User: A tyrosine near the target's C-terminus sits on a strand where hydrophobic and positively charged side chains meet. What suits a site like that? The target is a type II toxin-antitoxin system RelE/ParE family toxin from Pseudomonadota, and the design is an 83-residue minibinder.

Target: MIFIETPIFTEDVKELLSDEEYAEFQEYLADNPLAGDVIQQTGGLRKVRWSFQGKGKRGSVRIIYYYVTPASQIRLLLIYKKVFKMI

Starting binder: QRIIELFKFLASLARFLGLIYENPEEQEGKYASYEEYEEDGEEFEKALASFVKRIQTYLNGKQREVTVKAWEDFQKFLKRLSQ

Structure prediction before any mutation:
Amino acid sequence: MIFIETPIFTEDVKELLSDEEYAEFQEYLADNPLAGDVIQQTGGLRKVRWSFQGKGKRGSVRIIYYYVTPASQIRLLLIYKKVFKMI
Amino acid sequence: QRIIELFKFLASLARFLGLIYENPEEQEGKYASYEEYEEDGEEFEKALASFVKRIQTYLNGKQREVTVKAWEDFQKFLKRLSQ
């Protein structure tokens, strides 16, 4: 499996995941390229959730990607954190 | 739904940048639920706005014309949301 990152994804993943956490995610997604839910009317964008243990289980990230079946390639567009609010 | 329009805009921008293709084929797997869209709305909107600004910076000197329409569409969309 070949991973292609946007420059934005490359910068943001370093802020949100450790190298070890990101490597685990890549291995998981390479084995399960359809794990992300299809986002309707986008032509194939998918959203997958990834929880991490590096800082406790206080949050998770969302990753938006595109899976290129003929090329066995995953294009990682965007990563962001879900923040839980106290109210 | 507002958050779906943001995802469609991201897809349109990604197609314009050559990151994804026009693909009429049916997608395999599970489709995202409405609850999942609403859960992430604010966080996704902020991330998308940042993404658009940073993409324009990367492309401004070499492919400015390629990103202008996507930027204009995004700015129009944001204006509608701020009303």

Advisor: We can compare each candidate with the baseline, the best design so far. All structures and outcomes here are computed predictions, with no laboratory measurement behind them.

User: What does F7I+A11V+Y31F+R54M do to the binder?

Advisor: In helix 1, F7 touches target I39 and I64, and A11 touches target T42 and L45. Loop residue Y31 meets target V38 and Q40, while R54 in helix 2 rests on target I8 and forms salt bridges with E11 and D12. The candidate ranks far worse and has no reliable docked structure. Lost charge pairing or crowding could contribute, but no mutation is isolated.

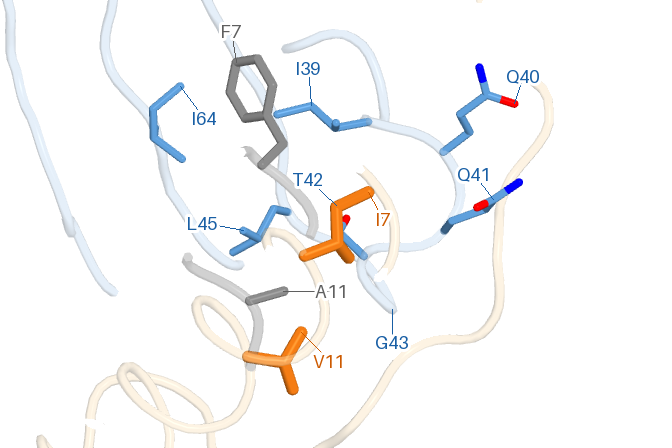
F7I and A11V overlaid on the baseline pose near target I39, T42 and L45, with old side chains gray, new ones orange and target residues blue. Here and below, any dashes link polar atoms that lie close in one sampled model; a bond that most other predictions lack is treated as absent in the text.

User: What about E43W?

Advisor: E43, in helix 2, lies against target Y80, pairs with K82 and hydrogen-bonds to the V83 backbone. Predicted binding is about unchanged, so the baseline stays. Tryptophan contacts the same residues, and its packing may offset the lost polar bonds.

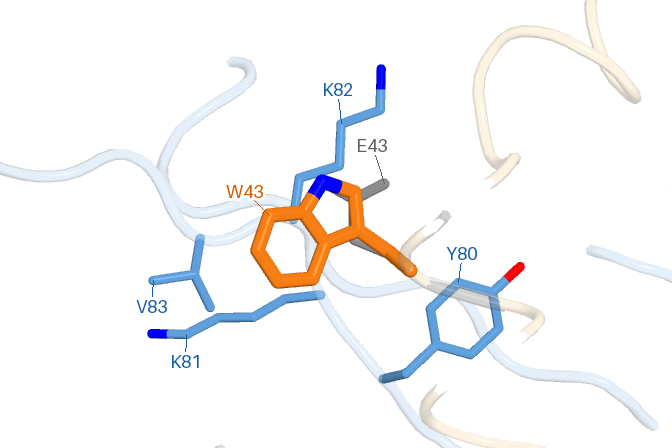
E43W beside target Y80, K82 and V83.

User: And G18D+F44Y?

Advisor: Loop residue G18 grazes target R75, and F44 in helix 2 sits against target L78 and Y80. The pair is expected to reduce affinity sharply, and the binder cannot be confidently placed. The loop may need glycine's flexibility, or the added hydroxyl may suit its hydrophobic surroundings poorly.

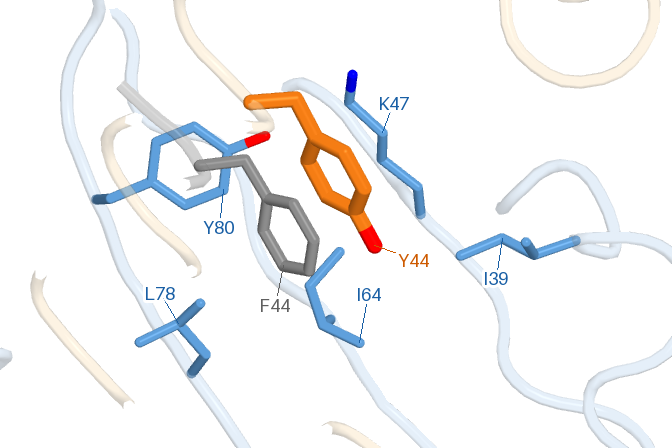
F44Y among target I64, L78 and Y80.

User: How does E28V fare?

Advisor: This loop residue hydrogen-bonds through its backbone to target R46. Valine is predicted to destabilize the complex greatly, leaving no dependable pose. That contact does not explain the result, since valine has the same backbone groups.

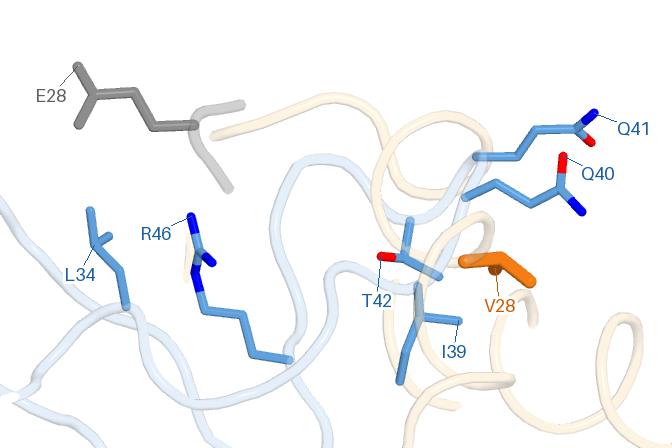
E28V overlaid on the baseline pose near target Q40 and R46.

User: What happens with F7I+Y34N?

Advisor: F7 touches target I39 and I64, while Y34 in helix 2 brushes target Q40. This is expected to be a much weaker binder. I7 reaches only target I39, and N34 has no consistent partner. Binder F44 trades target L78 for I64, A11 loses target L45, and Y21 loses its bond to target R75. The smaller residue at position 7 may shift how the binder sits, though Y34N could contribute.

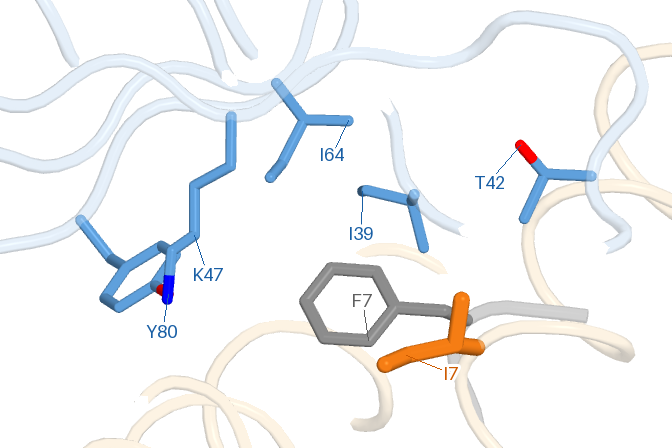
F7I beside target I39 and I64.

User: How about L19Y+K62E?

Advisor: The backbone of loop residue L19 bonds to target R75, while K62 in helix 3 has no lasting target contact. The candidate ranks far worse, with its placement uncertain. These contacts offer no clear cause.

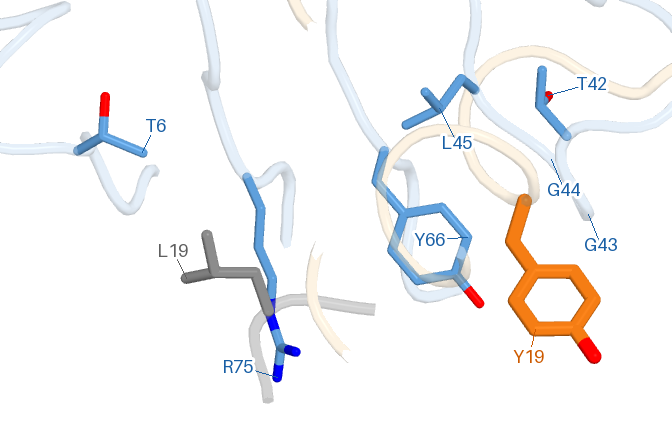
L19Y overlaid on the baseline pose near target T6 and R75.

User: What does F51W do?

Advisor: F51, in helix 2, nestles against target T6, I8 and L78. Tryptophan is predicted to weaken binding severely. No convincing pose emerges, perhaps because the larger ring does not fit there.

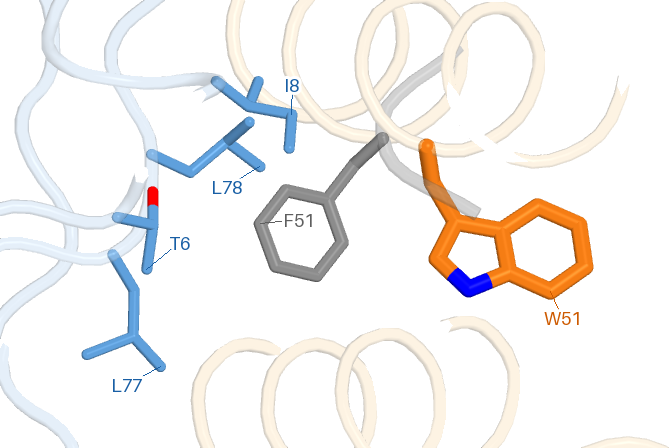
F51W overlaid on the baseline pose near target T6, I8 and L78.

User: And A32S?

Advisor: Loop residue A32 touches target D37 and bonds backbone to backbone with target V38. Serine ranks about the same and is not kept. It retains the V38 bond, loses the D37 contact and adds a backbone bond to target Q40, suggesting that either small residue can support this backbone pairing.

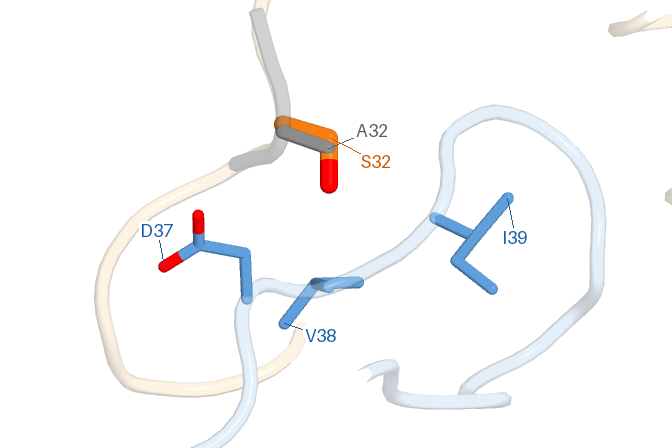
A32S beside target D37, V38 and I39.

User: What about L19Y+E42Y+A47V+R54W?

Advisor: L19 bonds to target R75. Along helix 2, E42 pairs with target K85, A47 meets target L78 and Y80, and R54 engages target I8, E11 and D12. The combination is expected to reduce affinity greatly and yields no trustworthy pose. Lost salt bridges and added bulk are both plausible causes.

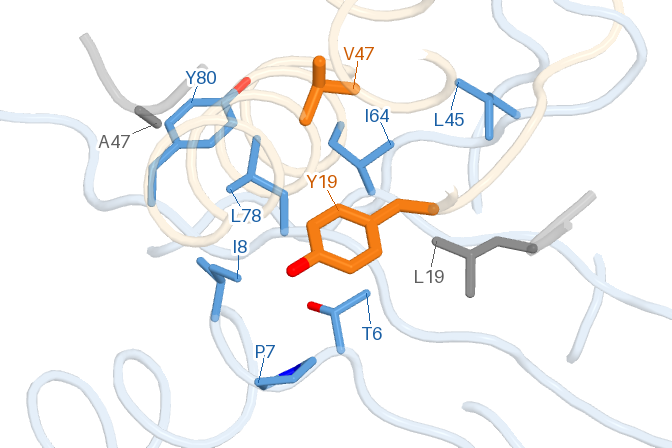
L19Y and A47V overlaid on the baseline pose near target T6, L78 and Y80.

User: How does Q27H+F51Y compare?

Advisor: Loop residue Q27 lies against target V38 and G44, and F51 against target T6, I8 and L78. The pair ranks far worse, without a reliable binding geometry. Together with F51W, this hints that position 51 has little spare room, although Q27H may matter too.

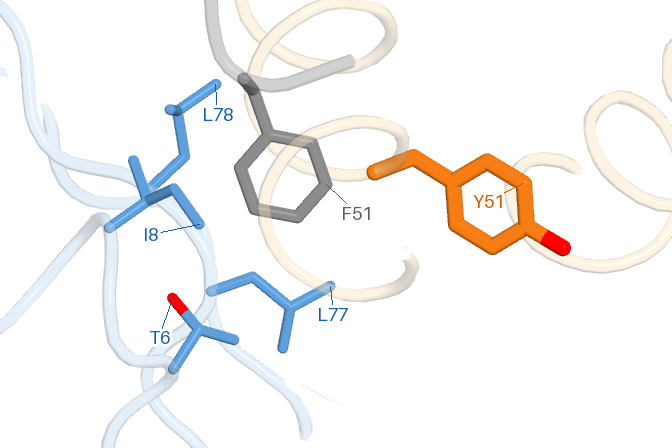
F51Y overlaid on the baseline pose near target T6, I8 and L78.

User: And L10Y+R15V+I20R+D40L?

Advisor: In helix 1, L10 touches target L45 and R15 bonds to the target's T42 backbone. Loop residue I20 meets target L45 and Y66. D40, in helix 2, pairs with target K47 and R62 and hydrogen-bonds to Y80, the tyrosine you describe. A much weaker binder is expected, with no well-defined pose. Removing an acid between positive charges looks costly, but its share is unknown.

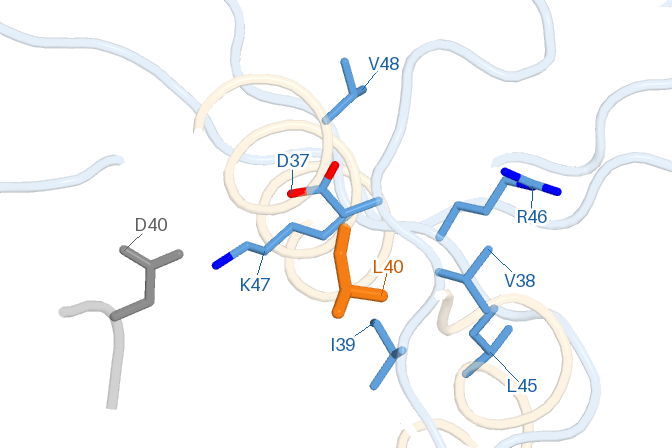
D40L overlaid on the baseline pose near target I39 and K47.

User: What comes of K8R+R54I?

Advisor: K8, in helix 1, hydrogen-bonds to target Q41, and R54 pairs with target E11 and D12. These mutations are predicted to destabilize the complex greatly, leaving the docking uncertain. Every replacement of R54 so far removes its charge, a possible common cause, though each comes with other mutations.

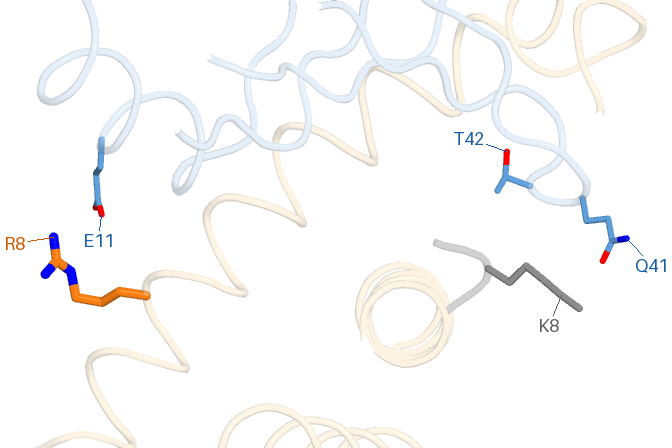
K8R overlaid on the baseline pose near target Q41 and T42.

User: What about K8H+Y34R+D40T+F44I?

Advisor: K8 bonds to target Q41, Y34 skims target Q40, D40 engages target K47, R62 and Y80, and F44 covers target L78 and Y80. The candidate ranks far worse and lacks a credible pose. Threonine cannot replace D40's salt bridges, which may be part of the reason.

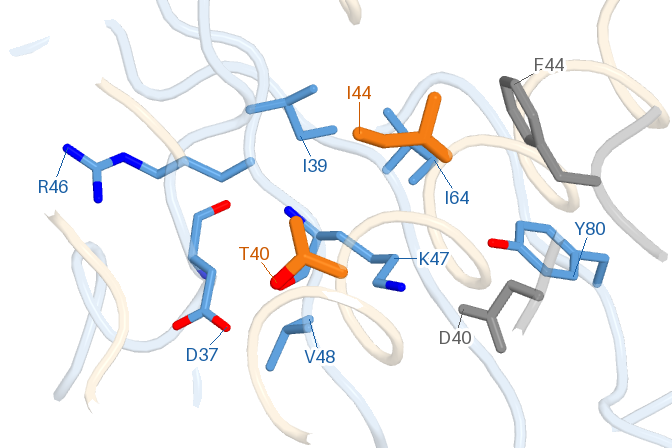
D40T and F44I overlaid on the baseline pose near target K47, I64 and Y80.

User: How does A11W+R15L+A32V+Y37P fare?

Advisor: A11 touches target T42 and L45, R15 bonds to target T42, A32 meets target D37 and V38, and Y37 in helix 2 rests on target I39. The set is predicted to weaken binding severely, and its placement is unresolved. Tryptophan could crowd the interface, and proline could distort the helix.

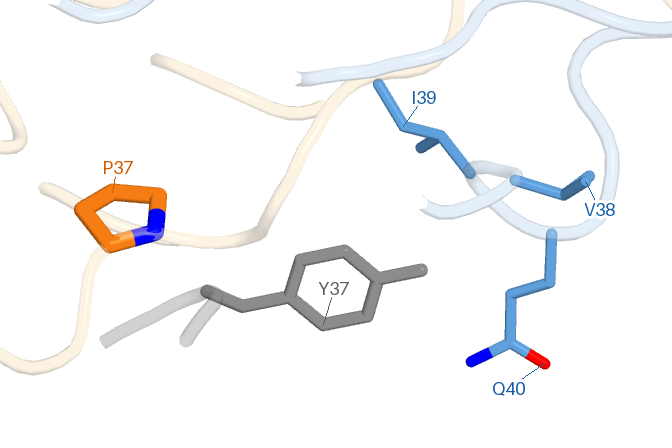
Y37P overlaid on the baseline pose near target V38, I39 and Q40.

User: And Y37L?

Advisor: Y37's partner is again target I39. Leucine is expected to enhance affinity, and this candidate becomes the baseline. L37 keeps that contact, while binder Y58 loses its packing against target I8 and its bond to target E11. A compact aliphatic side chain may fit I39 better, but the contacts alone do not explain the gain.

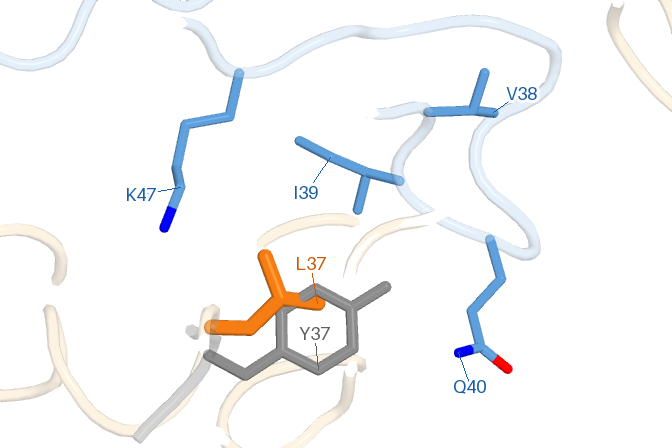
Y37L beside target V38, I39 and Q40.

User: What does Y21P+F44I do?

Advisor: Loop residue Y21 hydrogen-bonds to target R75, and F44 touches target L78 and Y80. The pair ranks better, so both mutations join the baseline. P21 lies against target Y66, while I44 keeps only target Y80. Elsewhere, binder P24 meets target G43, E39 pairs with target R62, and Y58 regains its bond to target E11. Proline may favorably stiffen the loop, though neither mutation can be credited alone.

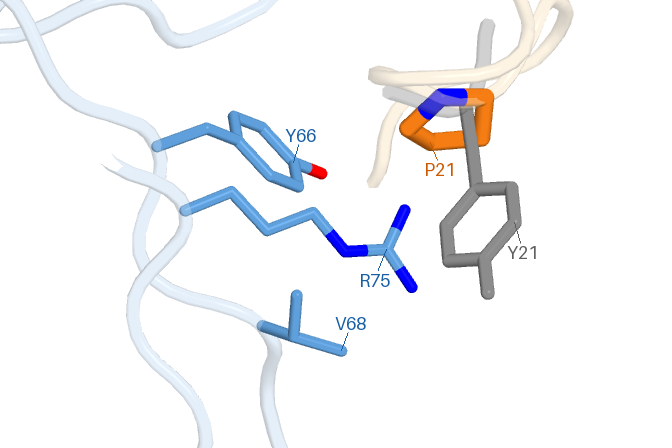
Y21P beside target Y66 and R75.

User: How about A14L+L19Y+Y31E+I44F?

Advisor: A14, in helix 1, scarcely reaches target L77. L19 bonds to target R75, Y31 touches target V38 and Q40, and I44 touches target Y80. The combination is predicted to strengthen binding and becomes the baseline. L14 contacts target L45 and L77, and Y19 adds target T6 and L77 while keeping its backbone bond. E31 retains only target Q40, and the restored F44 recovers target L78. Fuller hydrophobic coverage is a likely reason. L19Y also appears in two far worse candidates, so those results may reflect the accompanying mutations or the different baseline.

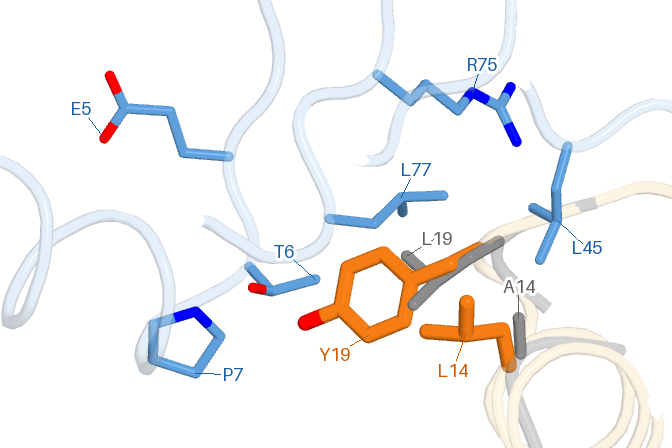
L19Y and A14L beside target T6, L45, R75 and L77.

User: Which design ranks best overall?

Advisor: This baseline, which carries A14L+L19Y+Y21P+Y31E+Y37L. It ranks far better than the start, and its interface is predicted with confidence.

Its sequence: QRIIELFKFLASLLRFLGYIPENPEEQEGKEASYEELEEDGEEFEKALASFVKRIQTYLNGKQREVTVKAWEDFQKFLKRLSQ

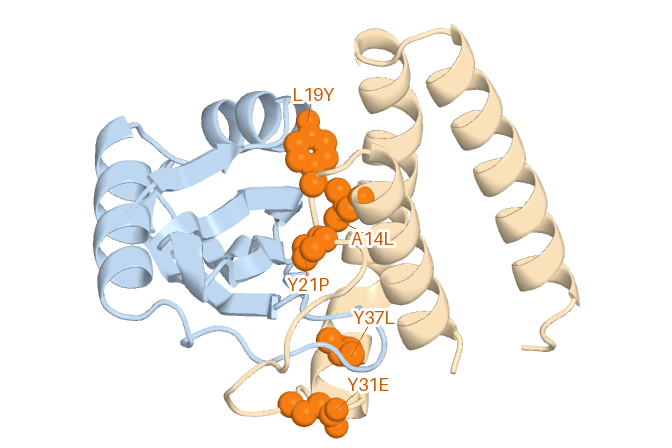
The whole final complex, with the target pale blue, the binder pale orange and side chains that differ from the start as orange spheres.

User: What does this target want from a binder?

Advisor: The predictions favor closely fitted hydrophobic side chains: binder F7 and L37 on target I39, binder L10, A11, L14 and I20 around target L45, and binder F44, A47 and F51 along target L78. Single mutations support leucine over tyrosine at 37 and phenylalanine over tryptophan at 51. Binder L14 and Y19 on target L77, and P21 on target Y66, have support only in combinations.

The favored designs also match charges, with binder D40 facing target K47 and R62 beside Y80, and binder R54 facing target E11 and D12. Their loop backbone bonds to target V38, R46 and R75. Binder position 43 tolerates tryptophan, and 32 tolerates serine.

The predictions argue most directly against valine at binder position 28 and tryptophan at 51. Less certainly, since those mutations come in groups, they discourage shrinking F7, putting proline at 37, or removing the charge of D40 or R54.